Interviewer: The target is an SMI1/KNR4 family protein from Vibrionaceae: MNISNKAADSLRMVWLYPNSALNKKIDVSLYKELSEEIPDDILQITEIIPEKDLEKVHNAFSPYMDNSDITPFLVNYGNVVTCIGIGEHNDGFIYCYDADFGCFLLEQNIEFFLYKLVDV

The starting antibody Fv is: VH: EVQLVESGGGLVQPGGSLKLSCAASGFTISGLTMNWVRQAPGKGLEWVARIWIFLGRADTYYADSVKDRFTISRDDSKNTAYLQMNNLKTEDTAVYYCARPNFDKNSNEEYWGQGTLVTVSS VL: QTVVTQEPSLTVSPGGTVTLTCGSSTGAVTTRHRPNWVQQKPGQAPRGLIGSISVRLSGTPARFSGSLLGGKAALTLSGVQPEDEAEYYCLLAFSGIYVFGGGTKLTVL

Predicted starting complex, target first:
């Protein structure tokens, strides 16, 4: 798995500062496409995928993530993972992937994504 | 060809246990949510349970009617989902289907098995 | 307790048009509920027809269309054929669970 420079820096930020994401919630109402397309109002982040598991996770999910240019890096409550773009066109973009409802772009960088997370 | 094949149904007494299997072929269940749906004789469809696995952790959901008695599981290395049914009641008598309904607006694929009959009778 | 409600039965003549509806006890059915429609003929396993409101699944005839109408999901059959005589279930997604409607028995005569 090849990780671009922006995506690599973003992942390192989350691994160094896990409290910036862990147990925080995605407020679905802040994302128009997501709020119109899934039944949940809140998607809590329950787990950070460690570096040692990234390649395994990517290989398991790339056939189902369209284009294999995204990879999961956070686990959400429910059937949801938060993904990061690893291709040239989407380097460092943040996505929500729902196993039933599909993939949704949230932010173009990790800093905007983390800023919009809400506390429990 | 894409197929889901259920097995393990049969006759069981109230209070008994039974484990259903759903073997997939022609596609890989890894990364997908898998579901059990049942239909009592002469009745409509009832969603029973769903499972998604990520990093060895299962996210599971159950209908209230089966909660704490049924356990959904899967073994992605065998491309198979399971439904362990404990403390069976006569109202659990139904044909059990495994399924992947399609909620993804970017896909036109959906999977249903042919069903396996569970009869709970004294 | 979430209840999903469909007409118990409807009748249509061959070549006619009929619309089946699917409502929720929680309020209006919207894009968030991702309505699905499933067909079941006597003695057969269910078969998906329409996914995600309006997406025709593989093998679904063009005479079937899905929509949202008046706060409900709707399945419209235009130019109904005798082989469309079946039971039709809607399926709605809610947070954490899925709920089937009670089914509509469509009679073609």

Designer: Every structure and effect on binding here is a computational prediction, not a measurement.

Interviewer: Numbering each chain sequentially, with H: for heavy, L: for light and no prefix for the target, take H:D59T. The aspartate rests against G78. Does the replacement strengthen the binder's hold?

Designer: Yes, predicted binding strengthens, making this the current lead. Threonine stays against G78 and adds a hydrogen bond to its backbone. A neutral hydroxyl probably suits this target loop better than a negative charge.

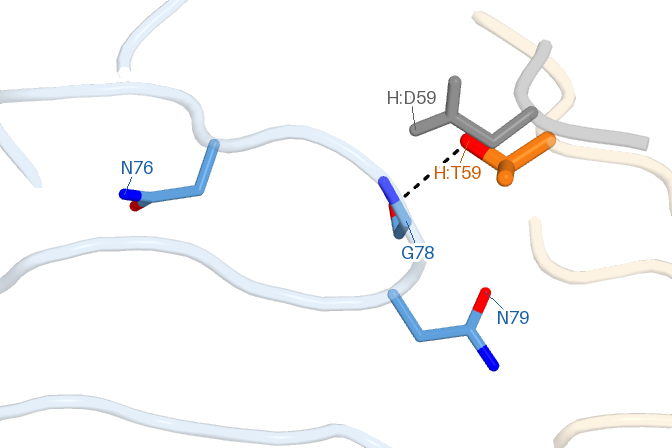
H:D59T beside N76, G78 and N79, with the old side chain gray, the new one orange and target residues blue. In every panel, a dashed line is a polar contact in that particular model; the text follows the consensus of the predictions, so the two can differ.

Interviewer: H:F103 lies against D100 and F101, while L:F94 grazes P39. Is complex formation favoured or disfavoured by H:F103R with L:F94M?

Designer: Strongly disfavoured in the prediction, so the lead stays. Methionine still grazes P39, but arginine only skims Y97, A99, D100 and F101. Lost aromatic packing is the likelier cause, though the replacements aren't separated.

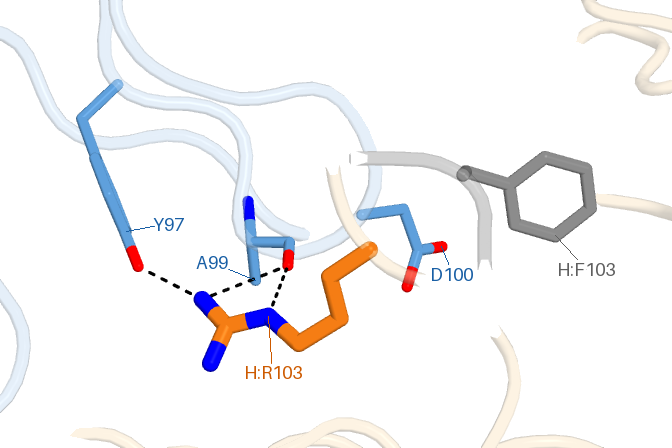
H:F103R near Y97, A99 and D100, with the old binder laid onto the new pose.

Interviewer: H:G31 brushes Y64, and H:K105 forms a salt bridge with E37. True or false: with H:G31Q and H:K105E, the mutant binds less well than the current lead.

Designer: True, predicted binding is far weaker, and neither is kept. Glutamine settles against Y64, but glutamate puts a negative charge beside E37. Turning attraction into repulsion plausibly dominates the pair's effect.

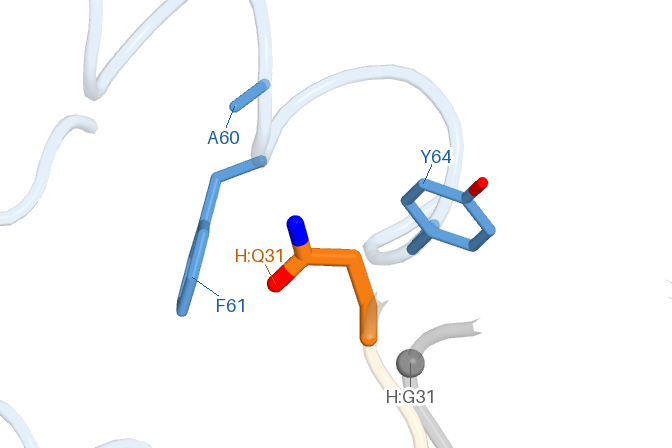
H:G31Q beside A60, F61 and Y64.

Interviewer: L:R32 pairs with D41 and hydrogen-bonds to the backbone of E36, I38, P39 and D40. L:Y98 hydrogen-bonds to D100. Tell me plainly whether L:R32K with L:Y98F helps or harms.

Designer: Neither, by prediction, so the lead stands. Lysine keeps the D41 salt bridge and E36 backbone bond but loses the other bonds, and phenylalanine cannot bond to D100. The retained charge and new heavy-chain contacts with A99 may compensate.

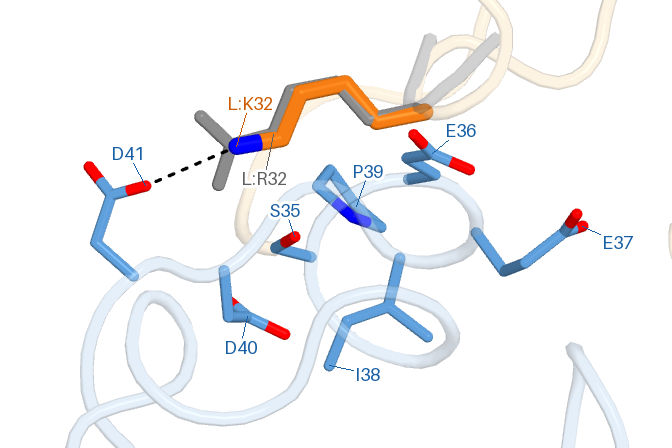
L:R32K along the target stretch from S35 to D41.

Interviewer: H:G31 and H:D104 make only glancing contact with Y64 and D100, respectively. How does H:G31Y with H:D104K change affinity?

Designer: It raises predicted affinity, and both join the current lead. Tyrosine lies against A60, F61 and Y64 on a helical patch. Lysine hydrogen-bonds to Y97 and rests on D100 and F101, while H:N106 gains a bond to D66. Broader packing and a positive charge near an acidic loop could each contribute.

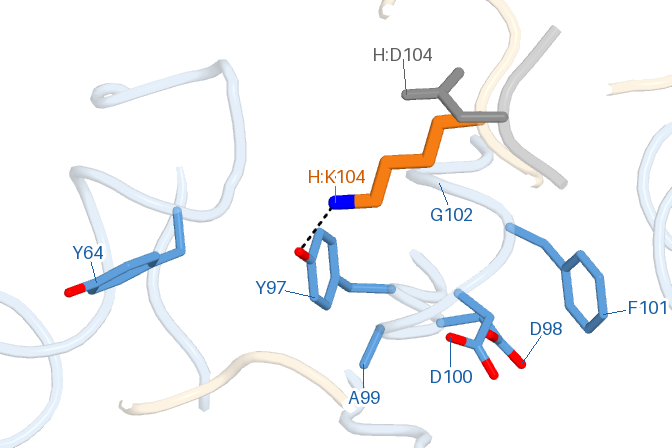
H:D104K with Y64 and the target stretch from Y97 to G102.

Interviewer: H:S30 just reaches Y64. Does H:S30K tighten the hold?

Designer: No, modelled binding stays roughly where it was, and serine remains. Lysine finds no stable contact, suggesting that this edge position contributes little.

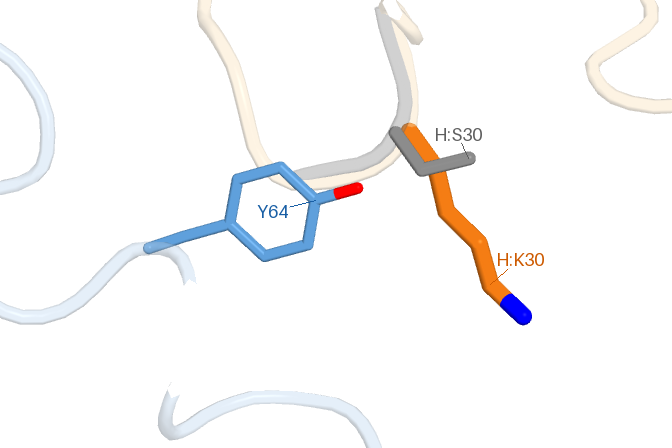
H:S30K near Y64.

Interviewer: H:P101 has no consistent target contact, and L:Y98 has its hydrogen bond to D100. Do H:P101L and L:Y98R favour or disfavour the complex?

Designer: They favour it in the prediction, and both are carried forward. Arginine forms a salt bridge with D100 and leans on F101, while H:T33 gains a bond to N79. Charge pairing is the natural explanation. Leucine also lacks a steady partner, but replacing proline could reshape CDR-H3, so it may share the credit.

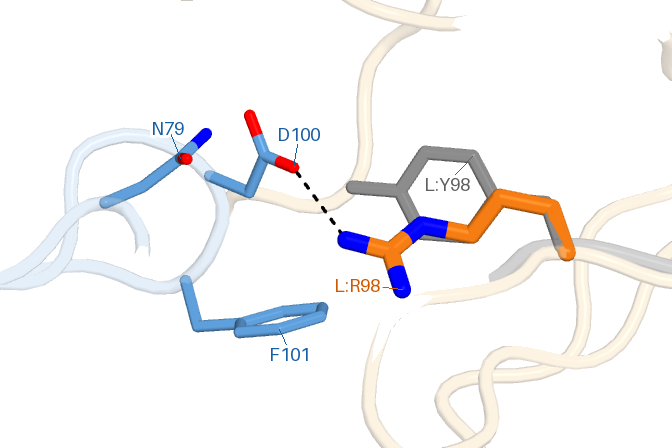
L:Y98R beside N79, D100 and F101.

Interviewer: H:K104 contacts Y97, D100 and F101, while L:V55 has no lasting contact. True or false: H:K104R with L:V55T falls short of the current lead.

Designer: False; it is predicted to bind about as well, and the lead is unchanged. Arginine keeps those contacts, reaches G102 and bonds to the A99 backbone, while threonine stays unengaged. The extra contacts bring no evident benefit.

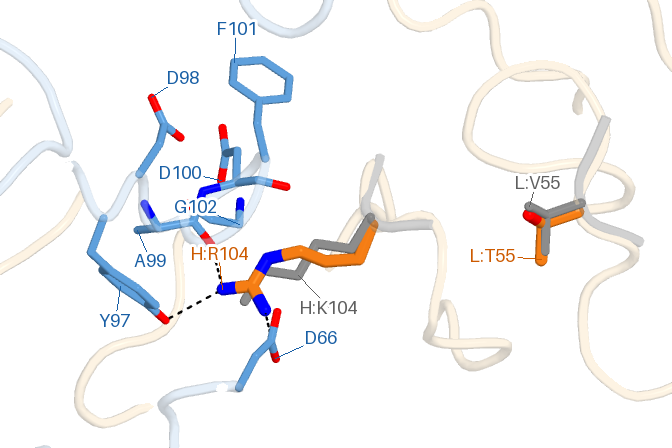
H:K104R and L:V55T, with D66 and the target stretch from Y97 to G102.

Interviewer: H:Y31 covers A60, F61 and Y64. Plainly, does H:Y31F help or harm?

Designer: Neither, really, in computed binding, so tyrosine stays. Phenylalanine covers the same residues, which suggests the hydroxyl is dispensable.

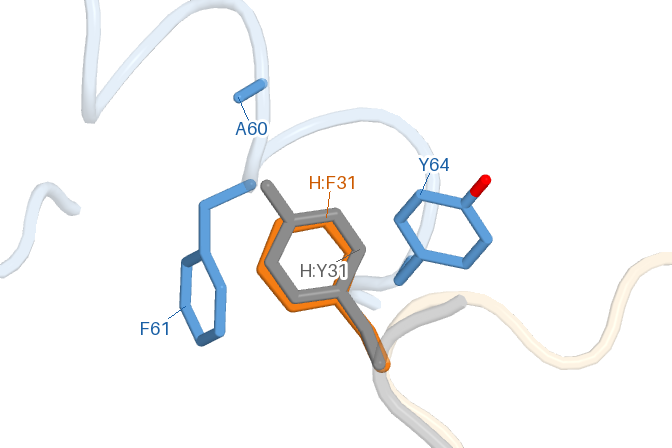
H:Y31F against A60, F61 and Y64.

Interviewer: H:Y31G removes the ring from that patch altogether. How does affinity change?

Designer: Expected affinity is about the same, and the lead keeps tyrosine. Glycine merely brushes Y64, so the contacts don't explain the tie. The ring appears unnecessary in this background, even though it arrived in an improved mutant.

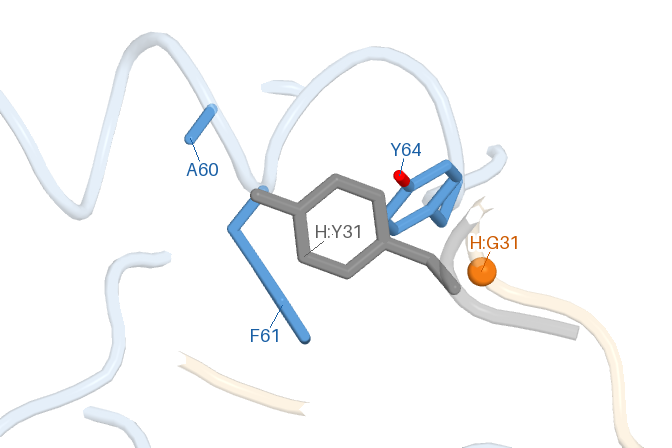
H:Y31G beside A60, F61 and Y64.

Interviewer: H:T33 hydrogen-bonds to N79 and D100. H:F54 nestles among I49, V57, F61, P72, V75 and V81. Does H:T33V with H:F54T strengthen binding?

Designer: No, predicted binding stays roughly level, and neither is adopted. Valine touches N79, A99 and D100 without hydrogen bonds, the new threonine retains only V75, and H:R50 loses its salt bridge to D100. New bonds from H:K104 to the backbone of Y64 and D100 might offset those losses.

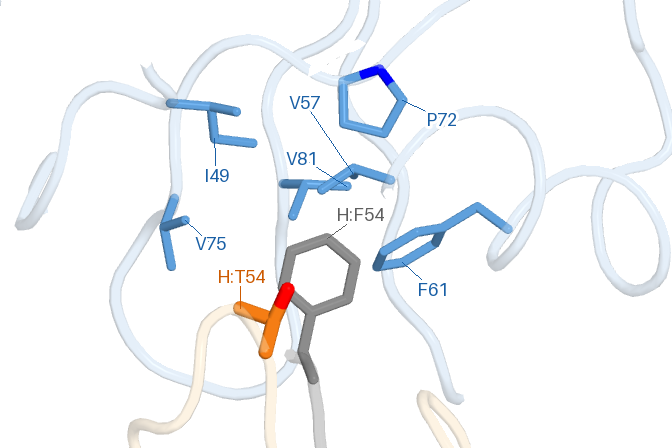
H:F54T among I49, V57, F61, P72, V75 and V81.

Interviewer: H:F54 occupies that hydrophobic patch, while L:R34 pairs with E37 and bonds to the backbone of E37 and F101. Is the complex favoured or disfavoured by H:F54I with L:R34K?

Designer: Neither; modelled formation is essentially unaffected, so the lead holds. Isoleucine reaches only F61 and V75. Lysine loses the backbone bonds but preserves the packing and salt bridge, which may be what matters there.

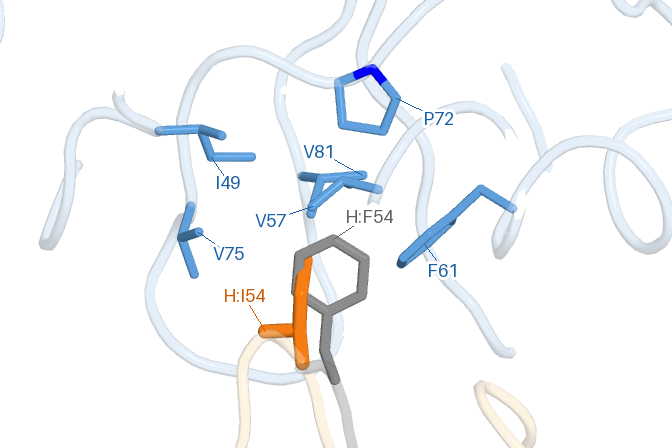
H:F54I among I49, V57, F61, P72, V75 and V81.

Interviewer: H:K104 bonds to Y97 and lies on D100 and F101, and L:R34 engages E37 and F101. True or false: H:K104D with L:R34K binds less well than the current lead.

Designer: False; computed binding is comparable, and the lead stays. Lysine again keeps the E37 bridge. Aspartate makes a backbone-to-backbone bond with D100, while the Y97 bond and the H:N106 bond to D66 disappear. Positive charge at H:104 therefore seems optional here.

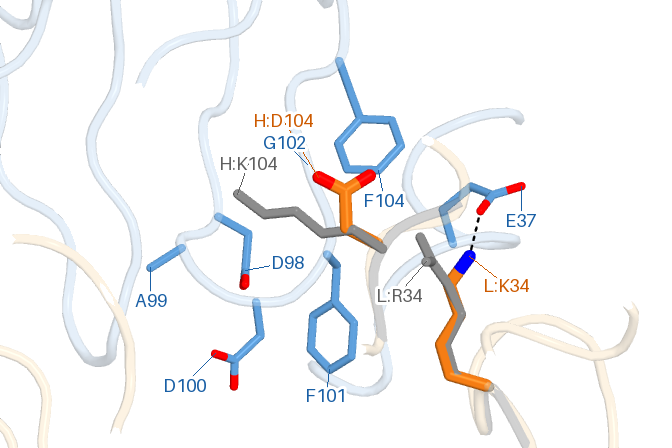
H:K104D and L:R34K, with target residues including E37, D100 and F101.

Interviewer: H:Y31 sits on A60, F61 and Y64, and H:W52 on N79 and A99. Does H:Y31R with H:W52M help or harm?

Designer: It harms predicted binding greatly, and both are dropped. Arginine retains only Y64. Methionine still touches N79 and A99, but H:R50 loses its N79 bond and H:F54 slips from I49 and P72. Since glycine is tolerated at H:31, losing that ring is an unlikely explanation. Tryptophan may brace CDR-H2, or arginine may suit the hydrophobic patch poorly.

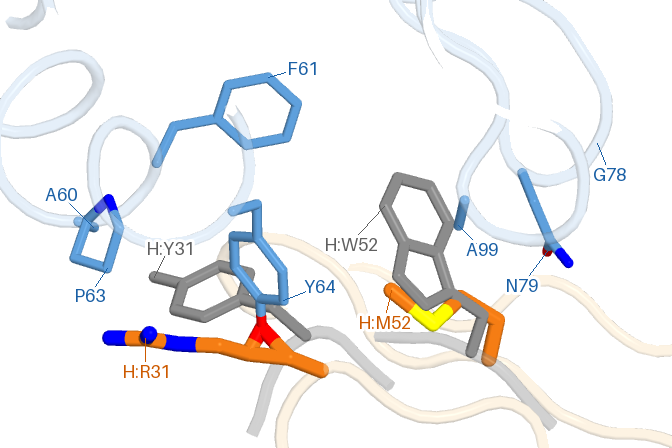
H:Y31R and H:W52M, with target residues including A60, F61, Y64, N79 and A99.

Interviewer: Which design ranks best overall?

Designer: The one carrying H:G31Y, H:D59T, H:P101L, H:D104K and L:Y98R. It has a confidently modelled interface and is predicted to bind far better than the start.

Its sequence is: VH: EVQLVESGGGLVQPGGSLKLSCAASGFTISYLTMNWVRQAPGKGLEWVARIWIFLGRATTYYADSVKDRFTISRDDSKNTAYLQMNNLKTEDTAVYYCARLNFKKNSNEEYWGQGTLVTVSS VL: QTVVTQEPSLTVSPGGTVTLTCGSSTGAVTTRHRPNWVQQKPGQAPRGLIGSISVRLSGTPARFSGSLLGGKAALTLSGVQPEDEAEYYCLLAFSGIRVFGGGTKLTVL

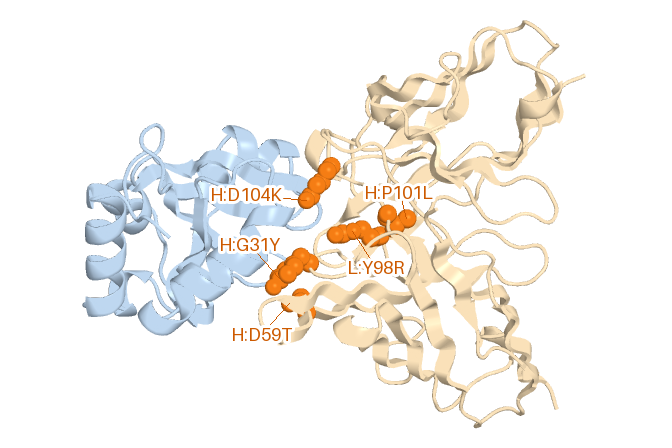
The whole final complex, with the target pale blue, the binder pale orange and side chains that differ from the start as orange spheres.

Interviewer: What does this target want from a binder?

Designer: The predictions favour positive side chains facing its acidic residues: H:K105 and L:R34 at E37, L:R32 at D41, and H:R50 and L:R98 at D100. Lysine appears adequate at L:32 and L:34. They also favour a small, neutral hydrogen-bonding residue at H:59 beside G78, the only gain traced to a single replacement.

Aromatics look worth keeping at H:103, against D100 and F101, and at H:52, against N79 and A99. There is more freedom at H:54, which tolerates smaller side chains, at H:104, which accepts either charge, and at H:31, where tyrosine, phenylalanine and glycine perform alike.

The predictions argue against an acid at H:105, arginine at H:103, and arginine at H:31 combined with methionine at H:52, though each warning rests on a double mutant.